# Tuning a minibinder against macrophage migration inhibitory factor

Target, macrophage migration inhibitory factor from Osteoglossocephalai: MPMFVVNTNVAKDSVPAELLSEATQELAKAMGKPQQYIAVQVVPDQMMMFGGKGDPCALCSLTSIGKISGAQNKQYSKLLMGLLNKHLGVSADRIYINFVDMDPANVAWNNSTFG

Starting minibinder, 68 residues: SPLTPRENYLEAQEALRRAERAFKDGSISEEILQYYRDSFEFTRENYYAALEEDRARRERGEPPLHGN

Predicted starting complex, target first:
């Protein structure tokens, strides 16, 4: 934990391999969490519409045990929307990110919950 | 604003203390306890790096970047 998931109508062949590693590195720095516990997923080629238009867009979530707040989420928004614009060509006004703060008891890894 | 390296360190320390109790009670595995140890160590390394950066800035006559 954390987990960052991106669903996009951008074609798989247009997704740079570097997006996953750069997102991991930048999230570790911004959230103060080690890279080895961060998971990033990009789901390309999706049937999507934003504001009634099929132009490039992304629907995302950032899920974490702690490190989610109004102030921190503003930092994450700039960081993540910047990465998605740089790598996918998606404009920030066509991106939604859900920030989800999880109770440790509601997350599991390696056959155990976190609390 | 973002949490400072010191604030991250203190939060991870408290999270580790809670995890140690949870491990003792059998509520989490040793592998989950190690997750909290690794997370604390990461924040400790970042905090000490921030302390050194502010010391170096002071030596150059610059204001601290991290508040130390």
């Amino acid at each position: 934990m954390p987990m960052f998931v991106v669903n996009t109508n951008v074609a798989k062949d247009s997704v740079p391999a570097e997006l996953l590693s750069e997102a991991t590195q930048e999230l570790a720095k911004a959230m103060g969490k080690p890279q080895q516990y961060i998971a990033v997923q990009v789901v390309p080629d999706q049937m999507m519409m934003f504001g009634g238009k099929g132009d490039p867009c992304a629907l995302c979530s950032l899920t974490s045990i702690g490190k989610i707040s109004g102030a921190q989420n503003k930092q994450y928004s700039k960081l993540l929307m910047g990465l998605l614009n740089k790598h996918l060509g998606v404009s920030a006004d066509r991106i939604y990110i859900n920030f989800v703060d999880m109770d440790p008891a509601n997350v599991a890894w390696n056959n155990s919950t976190f609390g | 604003s973002p949490l400072t390296p010191r604030e991250n360190y203190l939060e991870a320390q408290e999270a580790l203390r809670r995890a140690e109790r949870a491990f003792k009670d059998g509520s989490i595995s040793e592998e989950i306890l190690q997750y909290y140890r690794d997370s604390f160590e990461f924040t400790r390394e970042n905090y000490y790096a921030a302390l050194e950066e502010d010391r170096a800035r002071r030596e150059r006559g610059e204001p601290p970047l991290h508040g130390n």

The site includes the target's N-terminal M1, its A28 to Y37 stretch, K67, and a loop around F114. The binder's second helix covers most of this, while its first helix faces target K67. Below, residues belong to the binder unless marked as the target's. All structures and outcomes are computed, and none has been confirmed by experiment.

## Round 1: A15E+F42Y

A15, in the first helix, has no steady contact. F42, in the second, rests against target A28, G32, K33 and P34. Predicted affinity increases, and this becomes the working design.

Y42 keeps those contacts except target A28, E15 finds no steady partner, and I32 leaves target S112. The contacts don't explain the gain, and neither mutation can be credited alone.

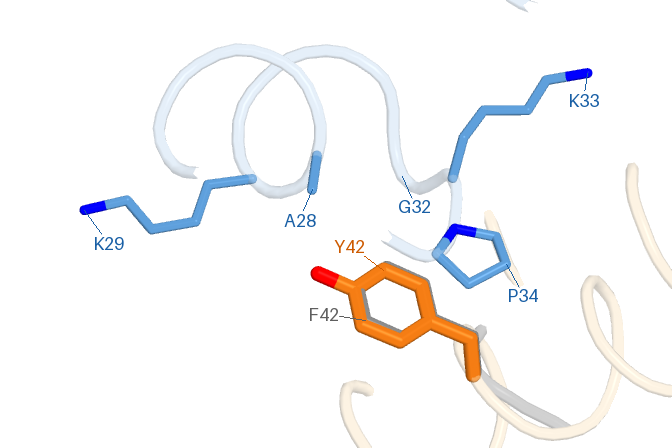
F42Y beside target A28, K29 and G32 to P34, with the old side chain gray, the new one orange and target residues blue. Dashes in these pictures mark polar contacts in a single prediction; some don't hold up in repeat predictions, and the text doesn't count them.

## Round 2: S27H

Loop residue S27 only grazes target T113 and G115. Predicted affinity is about the same, so serine stays. Histidine is just as peripheral, which probably explains the indifference, though Y42 regains target A28.

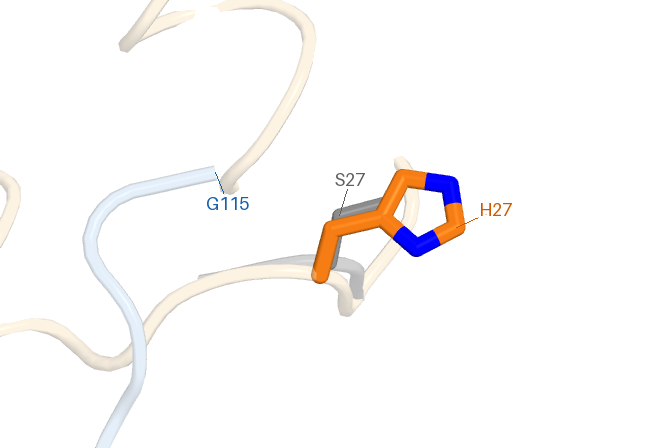
S27H near target G115.

## Round 3: D38M

D38, in the second helix, lies against target Y37 and hydrogen-bonds to it. The result is a predicted loss, and aspartate stays. Methionine still touches the ring but drops the hydrogen bond, suggesting that packing alone is not enough here.

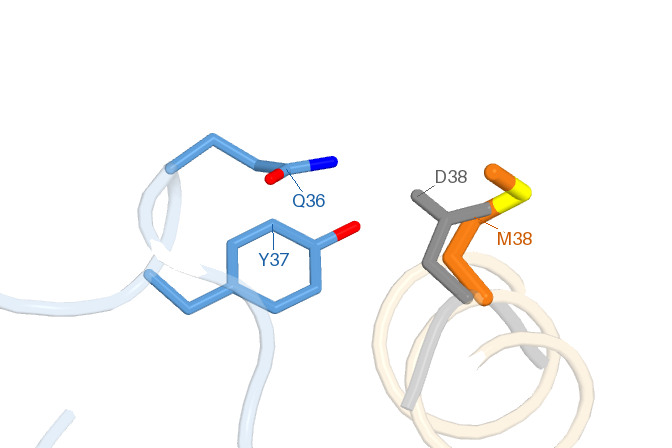
D38M with target Q36 and Y37.

## Round 4: Y42H

Y42 covers target G32, K33 and P34. Predicted affinity decreases sharply, so the mutation is dropped.

Histidine keeps those neighbours and adds a hydrogen bond to the backbone of target K33, while E15 forms a salt bridge with that lysine. The extra bonds leave the loss unexplained, but a smaller, more polar ring may cover this patch poorly.

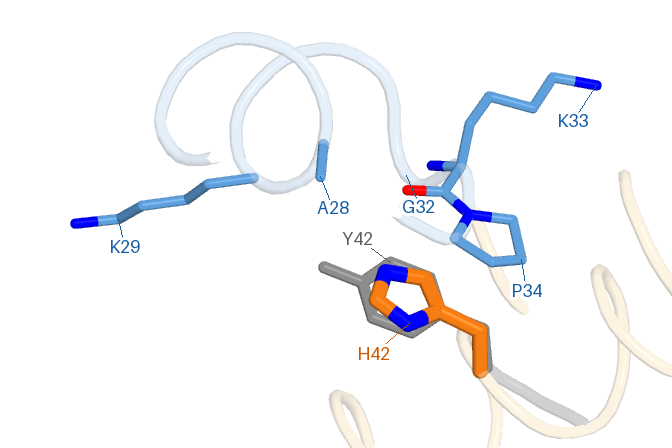
Y42H with target A28, K29 and G32 to P34.

## Round 5: N8W

N8, in the first helix, hydrogen-bonds to target K67. Tryptophan brings a predicted loss and is not kept. It lies against target M31 and K67, and E15 gains salt bridges to target K33 and K67. The ring's bulk or the missing hydrogen bond may outweigh these additions.

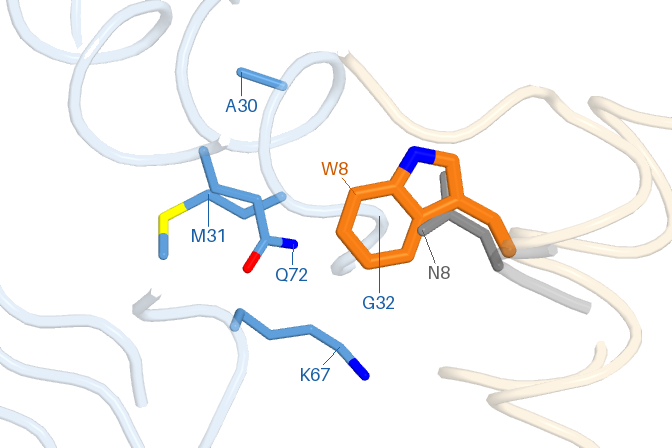
N8W with target A30 to G32, K67 and Q72.

## Round 6: S39D

S39, in the second helix, brushes target P34. Predicted affinity decreases, and serine stays. Both D39 and E15 now form salt bridges with target K33. Possibly, stripping water from a carboxylate in the interface costs more than the pairing returns.

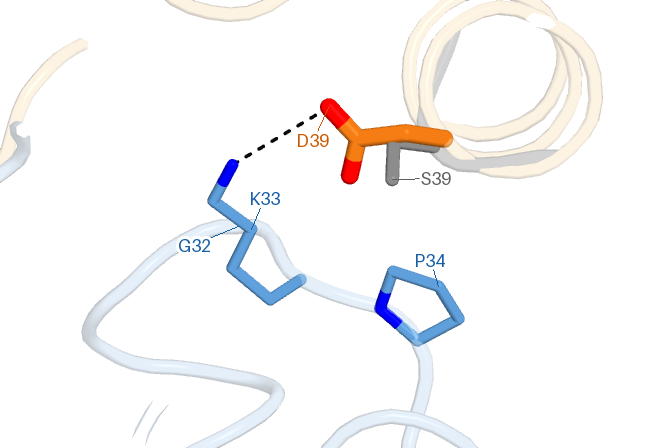
S39D with target G32, K33 and P34.

## Round 7: L3P+I32L

L3, in the opening loop, touches target Q72. I32, in the second helix, sits against target W109, T113 and F114. The pair gives a predicted gain and enters the working design.

The binder shifts. L32 meets target P104 and F114, while P3 only skims target A30. N8 trades target K67 for the backbone of target K29, S29 hydrogen-bonds to the backbone of target F114, and E15 pairs with target K33. Leucine branches farther from the backbone than isoleucine, which may favor this seating, but this round cannot separate the mutations.

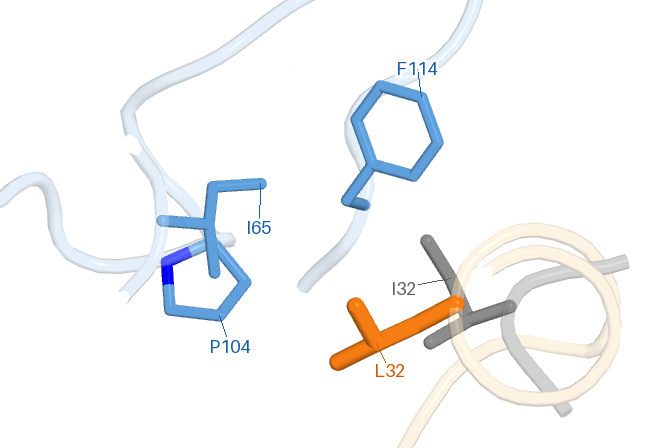
I32L with target I65, P104 and F114, the old binder overlaid on the new pose.

## Round 8: E31P

E31, at the beginning of the second helix, leans on target F114. Predicted affinity increases, and P31 is carried forward. Proline touches the same ring, so no new partner accounts for the gain. It is often well tolerated in a helix's first turn and may steady the backbone here.

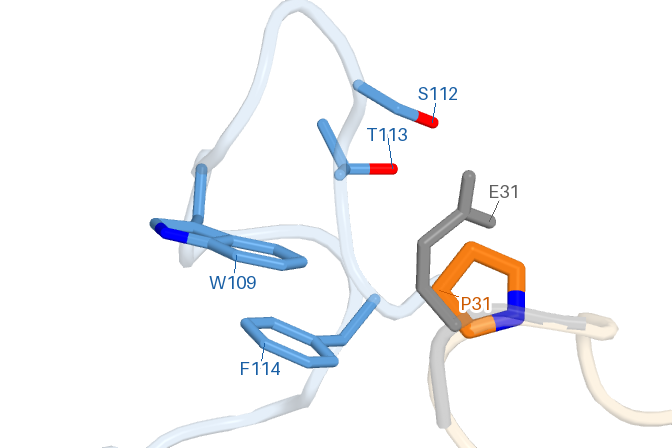
E31P with target W109 and S112 to F114.

## Round 9: P2K+Y35L

P2, in the opening loop, just reaches target Q75. Y35, in the second helix, nestles among target M1, K33 and Y37 and hydrogen-bonds to the backbone of that M1. A large predicted loss follows, and neither mutation is kept.

L35 retains only target Y37, and S39 loses its hold on target K33. K2 forms a salt bridge with target E26 but approaches the like charge of target K29. Losing tyrosine's contacts is a plausible cause, though K2 may contribute.

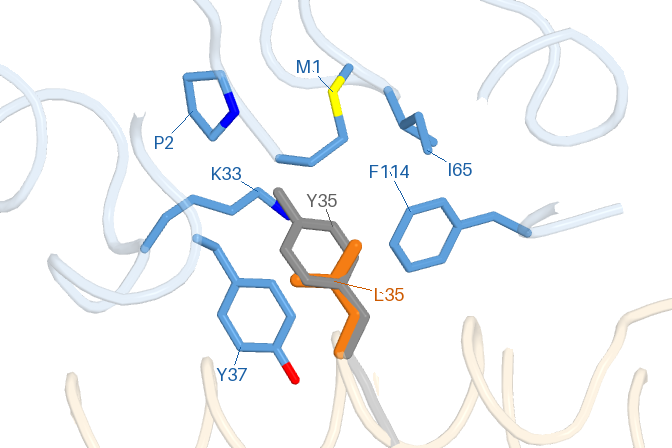
Y35L with target M1, P2, K33, Y37, I65 and F114.

## Round 10: L32I

L32 contacts target P104 and F114, and this mutation restores the starting residue. Predicted affinity decreases steeply, so leucine stays.

I32 returns to target W109, T113 and F114, and the pose shifts, undoing the bonds N8, E15 and S29 gained in round 7. With P3 still present, this points to position 32 as what sets the binder's seating.

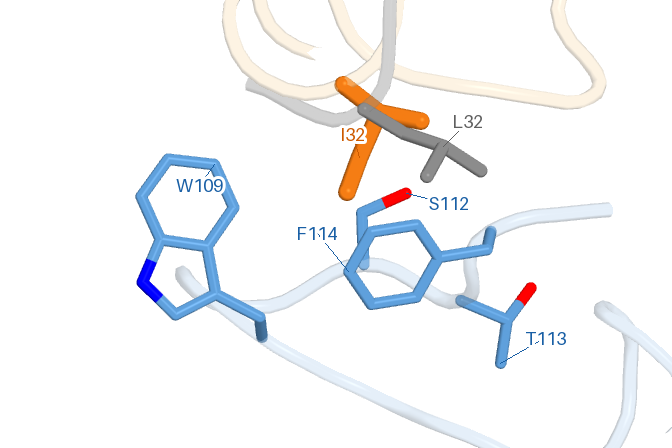
L32I with target W109 and S112 to F114, the old binder overlaid on the new pose.

## Round 11: E11H

E11, in the first helix, forms a salt bridge with target K67. Predicted affinity holds roughly level, and the working design keeps E11. Histidine hardly reaches the lysine, while N8 picks up target G32. The salt bridge may be worth little, or the new contact may offset its loss.

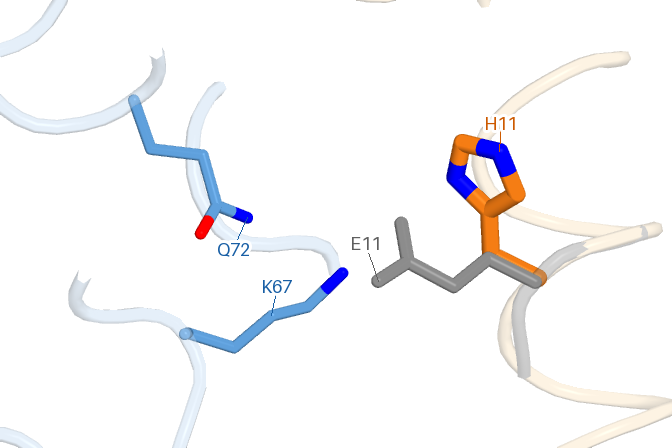
E11H with target K67 and Q72.

## Round 12: P31E+Y42F

P31 touches target F114, and Y42 lies over target A28 and G32 to P34. Reverting both produces a predicted loss, so neither is adopted. The replacements keep the same partners, leaving no explanation in the contacts. Given round 8, removing proline could suffice, and the value of Y42's hydroxyl remains open.

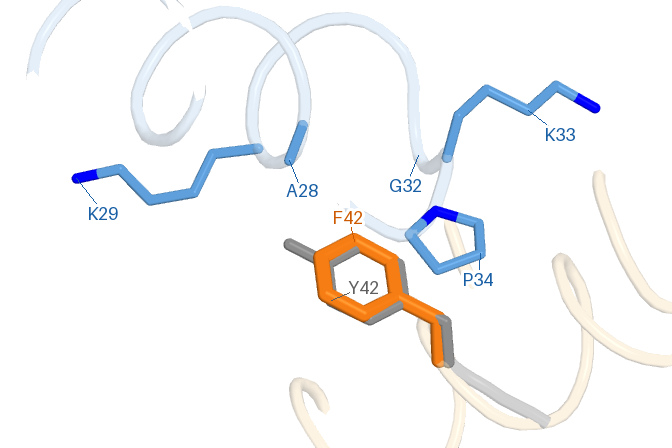
Y42F with target A28, K29 and G32 to P34.

## Round 13: Y35F

Y35 fits against target M1, K33 and Y37, with a hydrogen bond to the target's M1 backbone. Deleting its hydroxyl causes a large predicted loss, and tyrosine stays.

Phenylalanine keeps the packing but cannot make that bond, and S39 also loses its hydrogen bond to target K33. The hydroxyl appears to anchor this part of the interface.

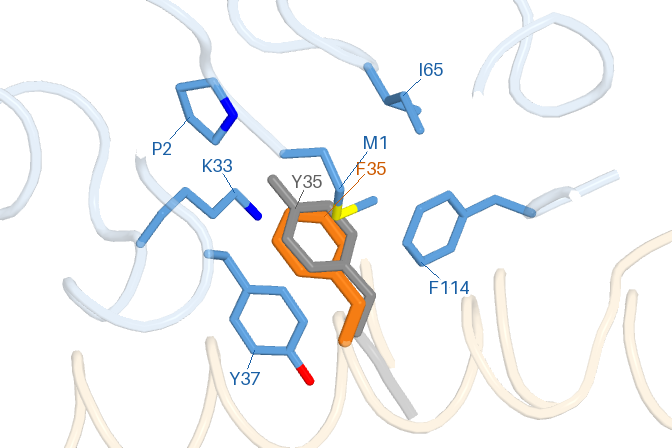
Y35F with target M1, P2, K33, Y37, I65 and F114.

## Round 14: Y35F+D38E

Y35 hydrogen-bonds to the backbone of target M1, and D38 to target Y37. Predicted affinity decreases greatly, and both mutations are discarded. E38 preserves aspartate's bond and packing, whereas F35 again lacks its bond. Y35F alone was very costly, so this says little about glutamate except that it offers no rescue.

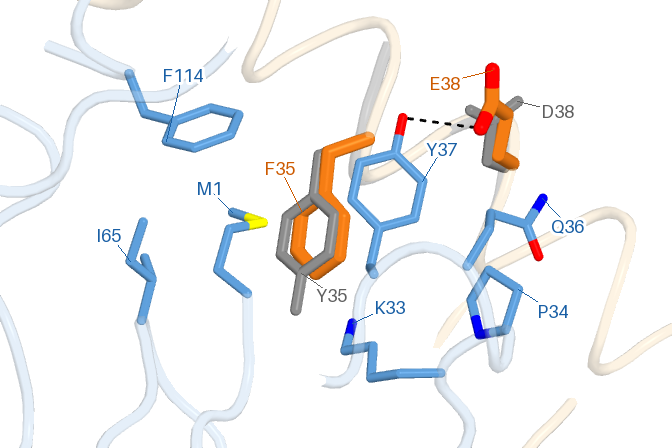
Y35F+D38E with target M1, K33, P34, Q36 and Y37.

## Round 15: P2H+D38L

P2 lightly contacts target Q75, while D38 touches and hydrogen-bonds to target Y37. The outcome is a predicted loss, leaving the working design unchanged. H2 grazes target E26 and L79, and L38 meets target Y37 without the bond. That echoes D38M, although H2 may share the blame.

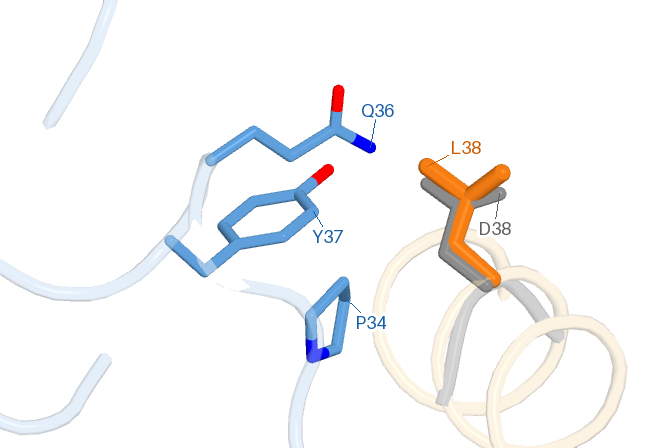
D38L with target P34, Q36 and Y37.

## Round 16: N8L

In the current pose, N8 hydrogen-bonds to the backbone of target K29. Predicted affinity increases, and L8 joins the working design.

Leucine gives up the bond and settles against target G32. Glycine leaves its backbone accessible, which may suit a medium-sized nonpolar neighbour, and leucine also favors helices more than asparagine does. Tryptophan was tried in the earlier pose, so size may not be the only difference between the two.

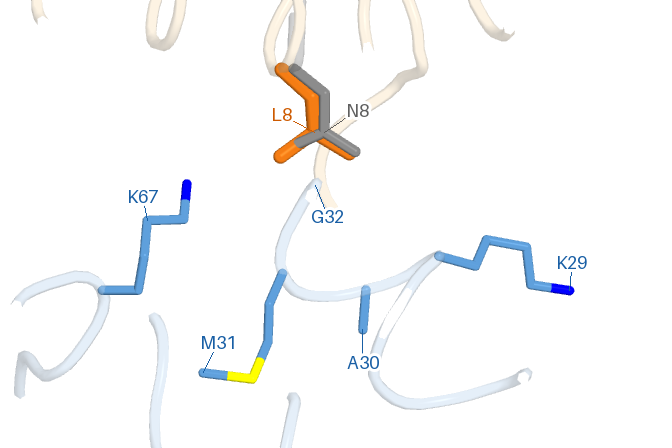
N8L with target K29 to G32 and K67.

## Round 17: L32K

L32 rests between target P104 and F114. Lysine gives a large predicted loss and is rejected.

K32 lies along target W109 and F114, hydrogen-bonding to the backbones of target W109 and S112 and to that serine's side chain. Meanwhile S29 and P31 lose target F114, and S39 loses its bond to target K33. The new bonds probably cannot repay placing a charge among nonpolar groups and disturbing its neighbours.

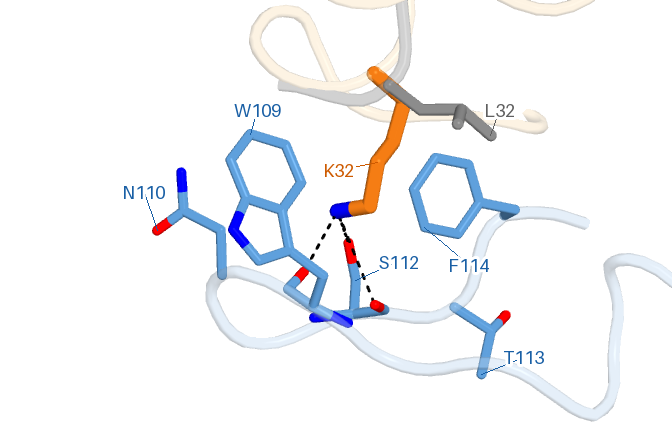
L32K with target W109, N110 and S112 to F114, the old binder overlaid on the new pose.

## What this target wants

The best design comes from round 16 and carries L3P+N8L+A15E+E31P+I32L+F42Y. It shows a large predicted gain over the start, and its interface is modelled with confidence.

Final sequence: SPPTPRELYLEAQEELRRAERAFKDGSISEPLLQYYRDSFEYTRENYYAALEEDRARRERGEPPLHGN

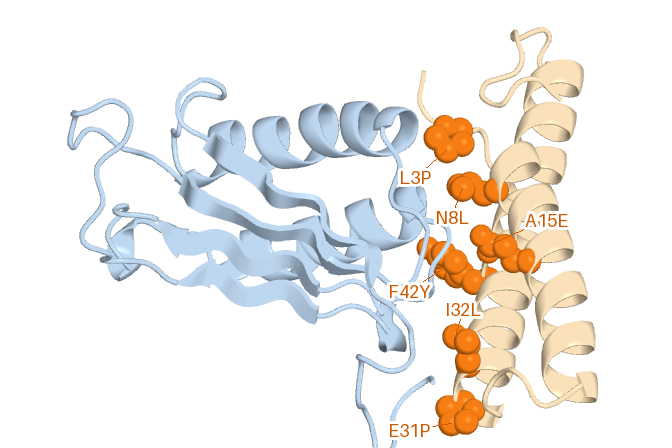
The final complex, with the target pale blue, the binder pale orange and side chains that differ from the start as orange spheres.

The predictions favor an interface carried by the second helix. They call for leucine at 32 against target P104 and F114, and tyrosine at 35 bonding to the backbone of target M1. Position 38 does best with a hydrogen-bonding partner for target Y37, such as aspartate, and 42 with a large aromatic ring over target G32 to P34. Proline at 31 and leucine at 8 each add predicted affinity, while 11 and 27 tolerate histidine.

The same predictions argue against isoleucine or lysine at 32, removing the hydroxyl at 35, nonpolar residues at 38, aspartate at 39, histidine at 42 and, at least in the earlier pose, tryptophan at 8. Extra salt bridges and hydrogen bonds often accompany predicted losses here, so side-chain shape and a few well-placed bonds look like the better guide.